Biochemist: The target is a coiled coil domain-containing protein from Geoalkalibacter.

Target sequence: MDTQEKKEIYRRKIEAQLDEWGARIDQLKAKAKQADADLRIKLDEQIQSLKKRREDLRGRLDELKKSSGDAWHSISEGIDHAMEDLKGAWEAAKKKFK

Starting nanobody, numbered sequentially along the chain: EVQLVESGGGLVQPGGSLRLSCAASGFTFSRFYMYWVRQAPGKGLEWVSEISSKGGTTKYADSVEGRFTISRDNAKNTLYLQMNSLRPEDTAVYYCAKGFLFDSSGKGFIESRGQGTLVTVSS

Structure prediction before any mutation:
């Protein structure tokens, strides 16, 4: 399997994960609509933080798509770290609102 | 609350078949990749199979490819694993899992899984 095939497989996995993060953010939006005023403010803050991190991740994926040769490997490391940050923010949000 | 409930396990002879089911609730099932993982007695978790959100892409561990089939019914919020030509080494607790991948090596986390269903393959 050549480097362009491996890059395309990785790209598709990251795009699927971005869509899943969209679903997780939508879940928080639905919870915020049912929350009292104090909880709603906190959920809205977490939602905006998660949306910003997801947007950053999409920008990095766009960078990966434009990369040539083996350059995508270092970009993919940045994507992996951004995914871990997004997971961390999500876990923190879940703990605050249980 | 995310809930995943596996069923369909049991005792089966080598060469036999079983169909596992997983009922999902508490999240938008049709927007997530779903996974089967298993844990043999005294062993760690082993990834078995993956299916894309709409079911168009499936993947299998080498040890089960050609024998197991993952599928989903998004209208029923249900994940399935058809297991054919079962072997004693397939003996394990099977878990339906929701998770995500976050690195270039394909590593990921199990975000949620059910309580599991026991499959025993023995004469």
């Amino acid at each position: 399997m050549d480097t362009q095939e491996k890059k395309e497989i990785y790209r598709r996995k990251i795009e699927a994960q971005l869509d899943e993060w969209g679903a997780r953010i939508d879940q928080l939006k639905a919870k915020a609509k049912q929350a009292d005023a104090d909880l709603r403010i906190k959920l809205d803050e977490q939602i905006q933080s998660l949306k910003k991190r997801r947007e950053d991740l999409r920008g990095r994926l766009d960078e990966l798509k434009k990369s040539s040769g083996d350059a995508w490997h270092s970009i993919s490391e940045g994507i992996d770290h951004a995914m871990e940050d997004l997971k961390g923010a999500w876990e923190a949000a879940k703990k605050k609102f249980k | 609350e995310v809930q995943l409930v596996e069923s369909g396990g049991g005792l089966v002879q080598p060469g036999g078949s079983l169909r596992l089911s997983c009922a999902a609730s508490g999240f938008t099932f049709s927007r997530f990749y779903m996974y089967w993982v298993r844990q043999a007695p005294g062993k760690g978790l082993e990834w078995v199979s993956e299916i894309s959100s709409k079911g168009g892409t499936t993947k299998y561990a080498d040890s089960v490819e050609g024998r197991f089939t993952i599928s989903r019914d998004n209208a029923k919020n249900t994940l399935y694993l058809q297991m054919n030509s079962l072997r004693p080494e397939d003996t394990a607790v099977y878990y339906c899992a929701k998770g995500f991948l976050f690195d270039s090596s394909g590593k990921g986390f199990i975000e949620s899984r059910g309580q599991g269903t026991l499959v025993t393959v023995s004469s």

All the structures and effects we discuss are computed predictions, with no experiment behind them.

The first candidate is F102L, in the binder's CDR3. What does that phenylalanine touch, and how does leucine fare?

Structural biologist: F102 rests against the target's M83. The mutation is expected to hurt, so the starting design remains the running best. The variant has no reliably predicted binding pose. Leucine is also hydrophobic, but in this version of the loop it may not make up for the ring's broad surface.

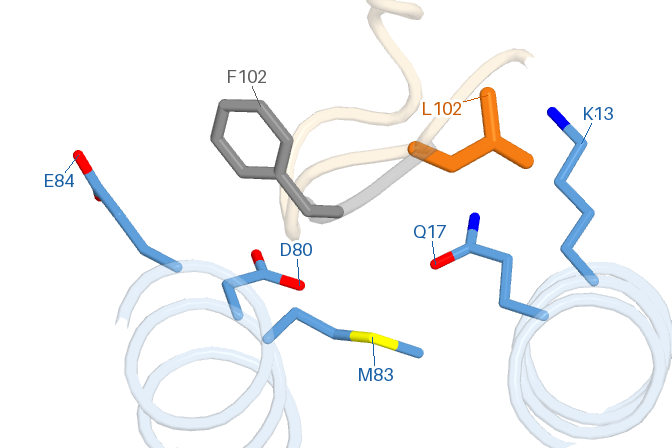
F102L overlaid on the starting pose, with the old side chain gray, the new one orange, and target residues including D80, M83 and E84 blue. In every panel, a dashed line is a polar contact in that particular model; the text follows the consensus of the predictions, so the two can differ.

Biochemist: What about G99P, in the same loop?

Structural biologist: G99 only grazes the target's E20 and R24. Proline here is expected to hurt, and the complex becomes uncertain. Glycine allows backbone angles that proline's ring forbids, so the cost may lie in the shape of CDR3.

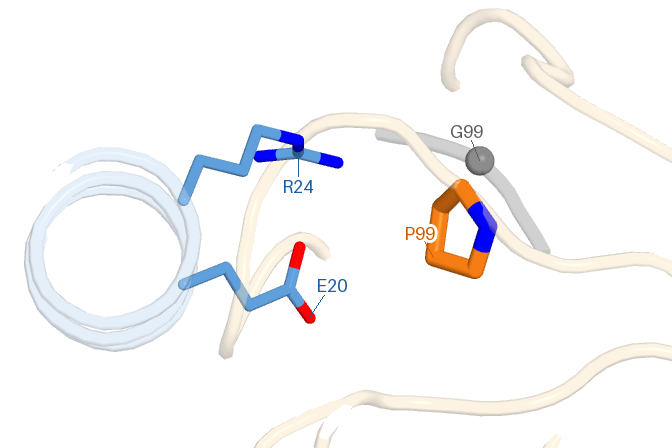
G99P overlaid on the starting pose, near target E20 and R24.

Biochemist: And L101Y, two positions along?

Structural biologist: L101 leans on the target's K13. Tyrosine is expected to hurt. No dependable pose emerges, though one possibility is that its large, rigid ring fits poorly against this helix.

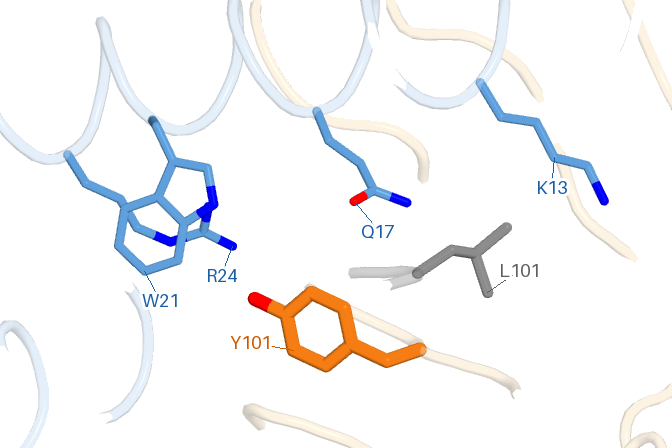
L101Y on the starting pose, with target K13, Q17, W21 and R24.

Biochemist: How does the CDR3 pair S104Y/G106Q compare?

Structural biologist: S104 touches the target's Y10, while G106 has no steady partner. Together the mutations are expected to hurt, leaving the nanobody's placement unclear. Both add bulk and could crowd the loop, but their effects cannot be separated.

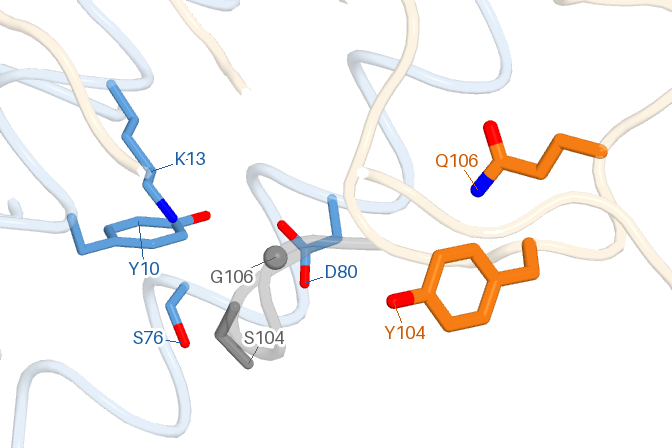
S104Y/G106Q on the starting pose, with target Y10, K13, S76 and D80.

Biochemist: Y33V/F102K changes both CDR1 and CDR3. What happens?

Structural biologist: Y33 lies against the target's A16 and has a backbone hydrogen bond with E20, and F102 meets the target's M83. This candidate is expected to hurt, and it lacks a convincing pose. Valine might fall short of A16, or lysine's charge might be unwelcome beside a hydrophobic methionine.

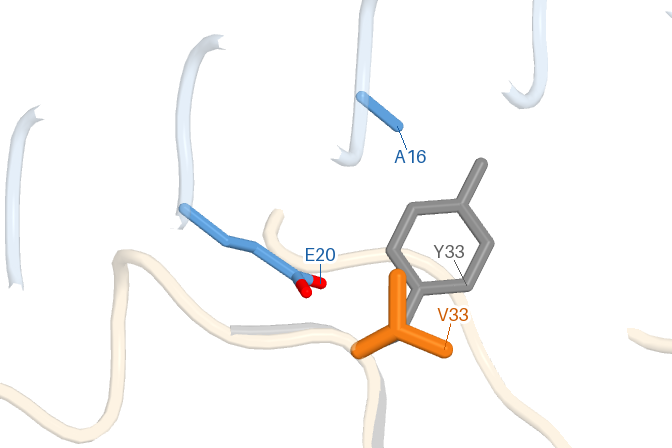
Y33V on the starting pose, beside target A16 and E20.

Biochemist: What does L101P/E111I do to CDR3?

Structural biologist: L101 contacts the target's K13. E111 lies along the target's R24, forms a salt bridge with it, and hydrogen-bonds to W90. Replacing both is expected to hurt, with no trustworthy pose resulting. Isoleucine's side chain can make neither polar interaction, and proline constrains the backbone, so either could be responsible.

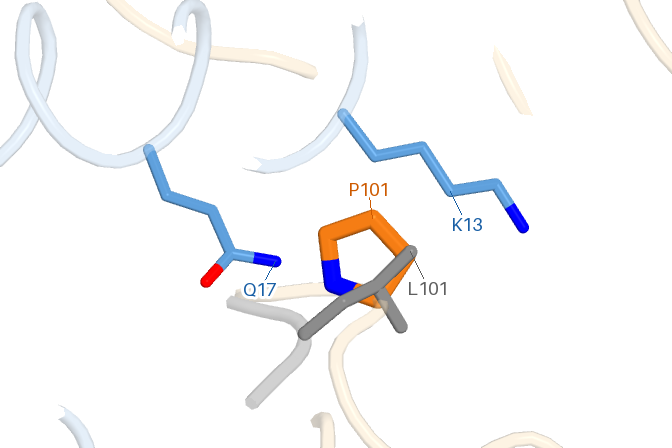
L101P on the starting pose, beside target K13 and Q17.

Biochemist: F100E/F109Y alters two CDR3 rings. Where do they sit?

Structural biologist: F100 nestles against the target's W21, R24 and K87, and F109 also meets K87. The pair is expected to hurt, and the binding geometry is unresolved. A ring suits tryptophan and the hydrocarbon stems of arginine and lysine, so glutamate may sacrifice useful packing despite the nearby positive charges. This candidate doesn't isolate that mutation, however.

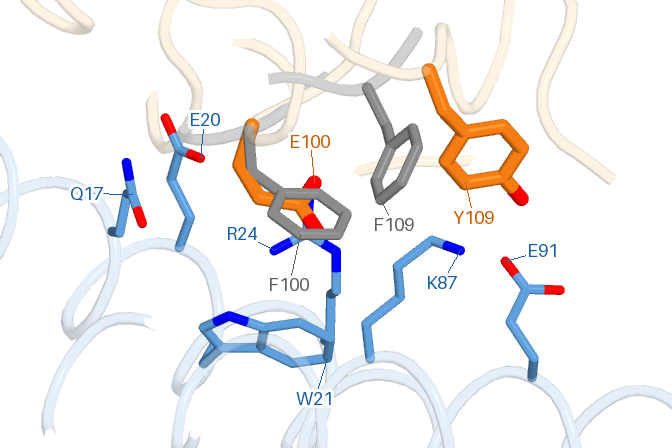
F100E/F109Y on the starting pose, with target residues including W21, R24, K87 and E91.

Biochemist: And G99A/F109M?

Structural biologist: G99 brushes the target's E20 and R24, and F109 rests on its K87. These mutations are expected to hurt. There is no firm pose to interpret, but even a methyl group may be too much at 99, or flexible methionine may cover the lysine less well than a ring.

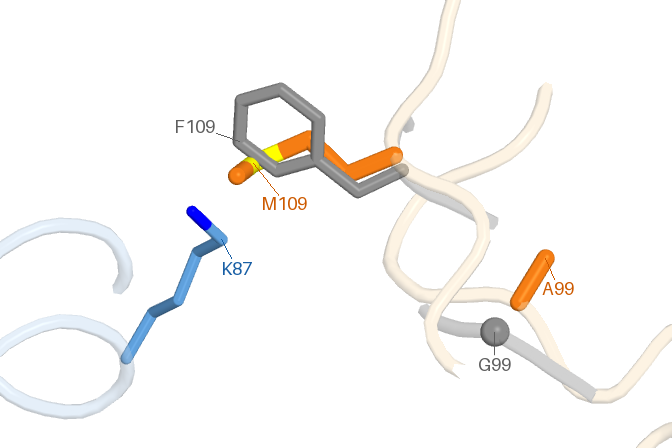
G99A/F109M on the starting pose, near target K87.

Biochemist: What about E111Y by itself?

Structural biologist: E111 holds the salt bridge to the target's R24 and the hydrogen bond to W90. Swapping it for tyrosine is expected to hurt, and the nanobody has no well-defined position. As a single mutation, this suggests more directly that a carboxylate is valuable here, where it can both pair with arginine and accept a bond from tryptophan's NH.

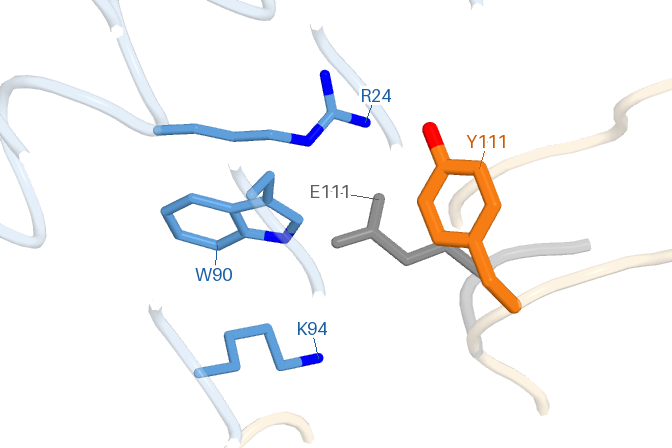
E111Y on the starting pose, with target R24, W90 and K94.

Biochemist: How does G108L/F109Y fare?

Structural biologist: G108 has no lasting target contact, and its CDR3 neighbor F109 lies on the target's K87. The combination is expected to help greatly and becomes the running best. Y109 keeps K87 and also reaches the target's E91, forming a hydrogen bond. L108 still has no steady partner. Elsewhere, binder residues F100, F102 and D103 gain contacts with target M83, E84 and Y10, respectively, while L101 loosens from K13.

Tyrosine's hydroxyl plausibly adds a polar anchor while preserving the ring, and leucine may influence the loop's shape. Neither can take sole credit.

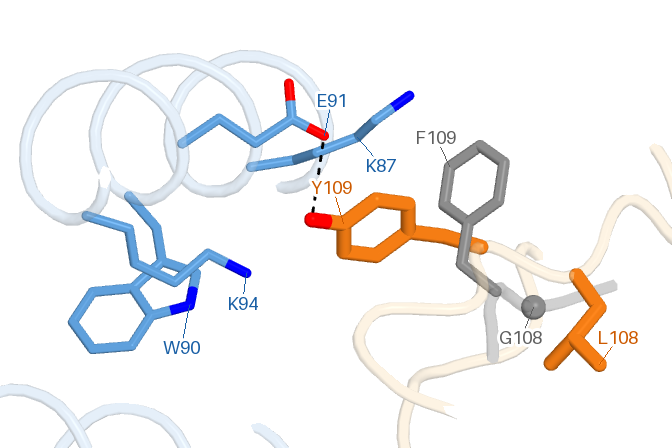
G108L/F109Y with target K87, W90, E91 and K94.

Biochemist: With those two carried forward, what does F32H do in CDR1?

Structural biologist: F32 sits against the target's E20, A23 and R24. Histidine is expected to hurt badly, and no credible pose remains. Its smaller, more polar ring probably matches the alanine and the neighboring side-chain stems less well.

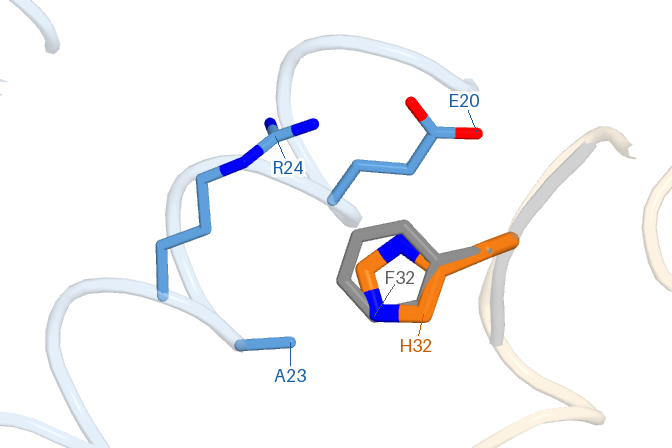
F32H overlaid on the running best's pose, with target E20, A23 and R24.

Biochemist: And S104G/E111Y?

Structural biologist: In the running best, S104 hydrogen-bonds to the target's D80, including through the backbone, while E111 still engages R24 and W90. This pair is expected to hurt a great deal. The complex is poorly defined, perhaps because polar anchors disappear at two points in CDR3. That fits E111Y alone, but leaves serine's share unknown.

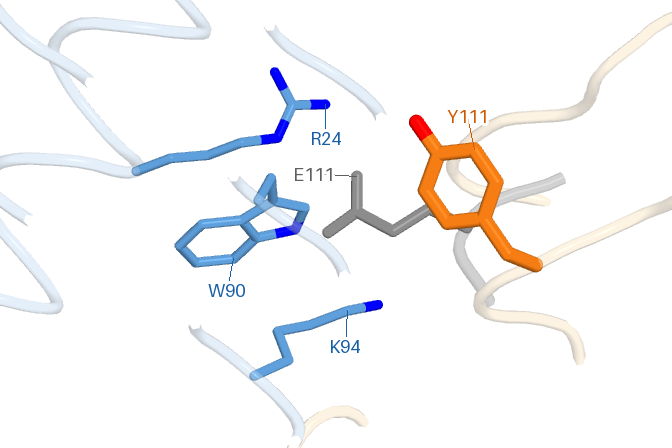
E111Y on the running best's pose, with target R24, W90 and K94.

Biochemist: What comes of S53G/L101I?

Structural biologist: S53, in CDR2, makes no consistent target contact, and L101 now just skims the target's K13 and Q17. The mutations are expected to help, and both join the running best. G53 has no steady partner either, and I101 only brushes K13, so the contacts don't explain the gain.

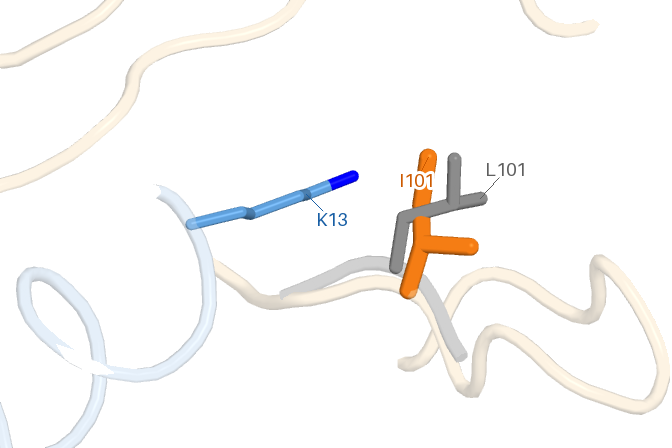
L101I beside target K13.

Biochemist: From there, how about R31I/Y109W?

Structural biologist: R31, in CDR1, touches the target's A23. Y109 rests on the target's K87 and hydrogen-bonds to E91. Changing both is expected to hurt severely, without a reliable pose to inspect. Tryptophan is bulkier and lacks tyrosine's hydroxyl, while isoleucine removes a positive charge near the target's acidic D26. Either might matter.

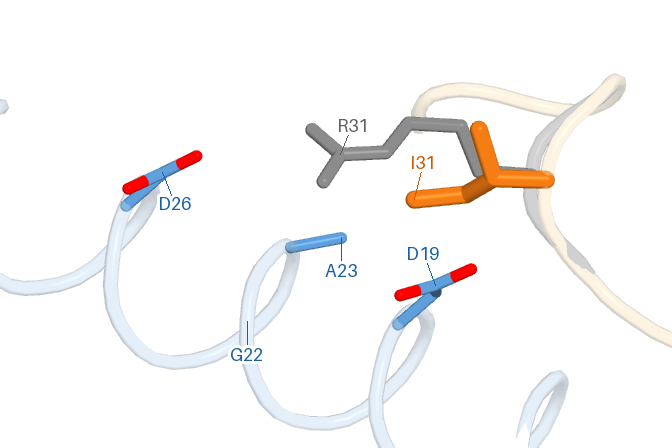
R31I on the running best's pose, with target D19, G22, A23 and D26.

Biochemist: What does F102L do in the current running best?

Structural biologist: Here F102 contacts the target's D80, M83 and E84. Leucine is expected to help greatly, and it is carried forward. L102 lies against the target's E84 and K87. The binder's Y35 gains a hydrogen bond to target K13, and F100 gains contacts with Q17 and R24. In exchange, D103 loses its contact with target Y10 and its salt bridge to K13, and S104 loses its backbone hydrogen bond with D80.

The same mutation is expected to hurt in the starting design, so its value depends on the other changes. Perhaps the smaller side chain lets the altered loop settle differently against the helices.

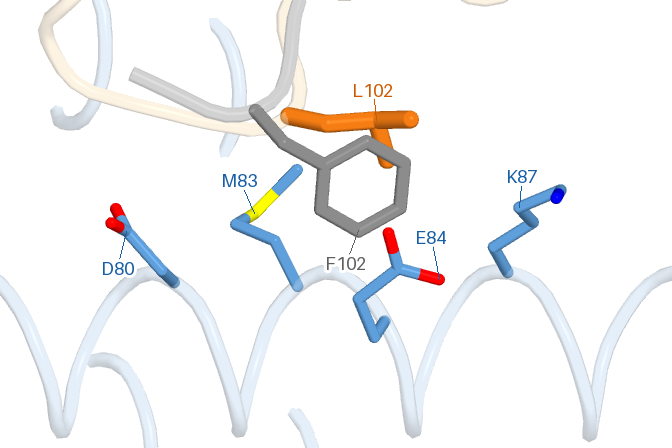
F102L with target D80, M83, E84 and K87.

Biochemist: Back in CDR1, what about F32K?

Structural biologist: F32 still covers the target's E20, A23 and R24. Lysine is expected to hurt considerably, and the pose becomes uncertain. It could in principle pair with E20, but would also approach the positive R24. Taken with histidine, this suggests that the patch prefers a nonpolar ring.

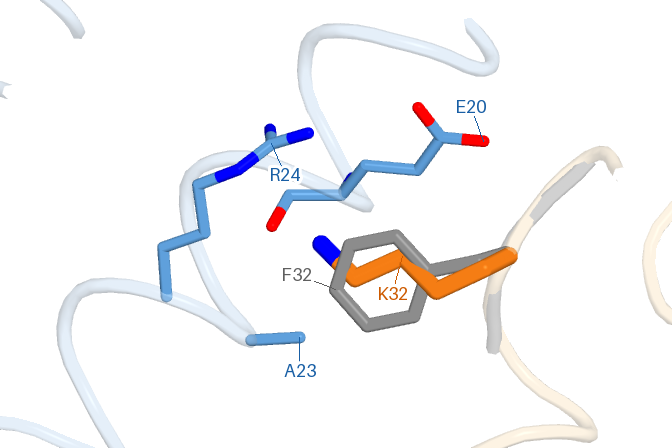
F32K on the running best's pose, with target E20, A23 and R24.

Biochemist: How does D103F/Y109F compare?

Structural biologist: D103 touches the target's D80, and Y109 contacts K87 and E91, hydrogen-bonding to the latter. This CDR3 pair is expected to hurt substantially. F103 reaches the target's Y10, W72 and S76, and binder residues 103, 104 and 105 all make backbone hydrogen bonds with D80. F109 meets target E84 and K87 but loses E91. Also gone are the Y35 bond and I101 contact with target K13, and F100's contact with R24.

New contacts therefore need not mean a better design. The loop may be drawn toward a new patch at the expense of more useful interactions, or the missing hydroxyl may be the main cost.

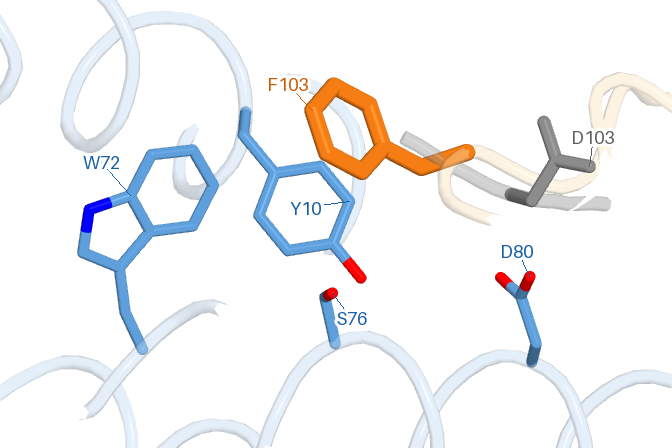
D103F with target Y10, W72, S76 and D80.

Biochemist: And I101Y/Y109K?

Structural biologist: I101 now fits against the target's Y10, K13 and I14, with a backbone hydrogen bond to Q17, while Y109 spans K87 and E91. The candidate is expected to hurt heavily and yields no clear pose. Tyrosine may be too bulky at 101, consistent with L101Y, and lysine at 109 would replace a ring with a positive charge beside the target's K87.

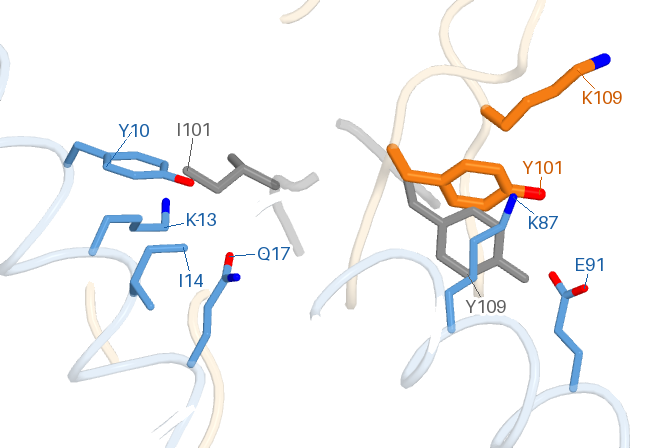
I101Y/Y109K on the running best's pose, with target Y10, K13, I14, Q17, K87 and E91.

Biochemist: What happens with K98E, at the base of CDR3?

Structural biologist: K98 sits close to the target's R24, positive beside positive. Reversing its charge is expected to hurt sharply, and no dependable complex is predicted. The target contacts don't explain this, since glutamate should relieve the repulsion. Lysine might instead support the nanobody's own loop structure.

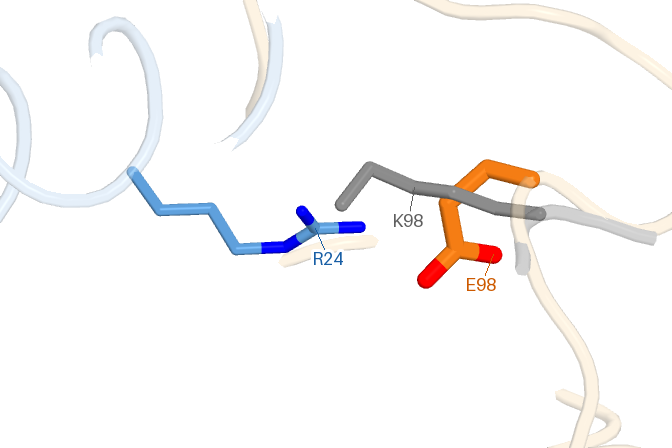
K98E on the running best's pose, beside target R24.

Biochemist: Which design is best overall?

Structural biologist: The one carrying S53G/L101I/F102L/G108L/F109Y. Together these mutations are expected to help greatly relative to the start, and the interface is confidently predicted.

Its sequence is: EVQLVESGGGLVQPGGSLRLSCAASGFTFSRFYMYWVRQAPGKGLEWVSEISGKGGTTKYADSVEGRFTISRDNAKNTLYLQMNSLRPEDTAVYYCAKGFILDSSGKLYIESRGQGTLVTVSS

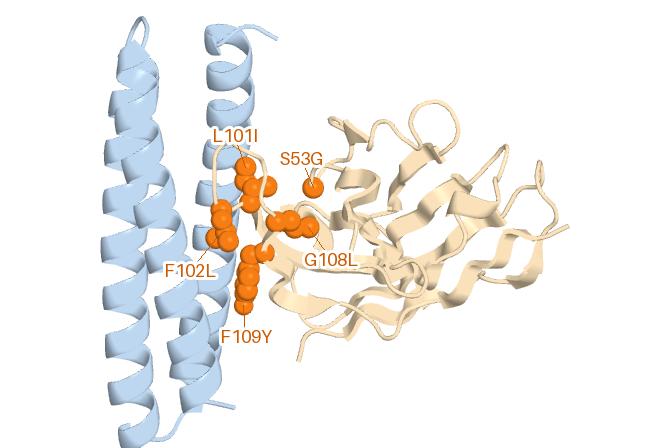
The whole final complex, with the target pale blue, the binder pale orange, and side chains that differ from the start as orange spheres.

Biochemist: So what does this target want from a binder?

Structural biologist: The predictions favor hydrophobic side chains laid along its helices, often on the stems of charged residues. Phenylalanine at binder position 32 covers target E20, A23 and R24, and another at 100 spans Q17, W21, R24, M83 and K87. Aliphatic residues suit the next positions in the final loop: isoleucine at 101 against target Y10, K13 and I14, and leucine at 102 against E84 and K87, though that leucine is favored only with the other mutations present.

Polar anchors surround this packing. The favored design has tyrosine at 109 bonding to target E91, and glutamate at 111 engaging R24 and W90. The binder's Y35 and E50 hold target K13, its R31 pairs with D26, and its Y33 has a backbone bond with E20. G53 and L108 arrive in favorable pairs of mutations, but their own contributions are unknown.

The predictions argue against histidine or lysine at 32, proline at 99, tyrosine at 101 or 111, and glutamate at 98. With less certainty, because the mutations come in pairs, they also disfavor a charge at 100, large rings at 103 or 104, and giving up tyrosine at 109.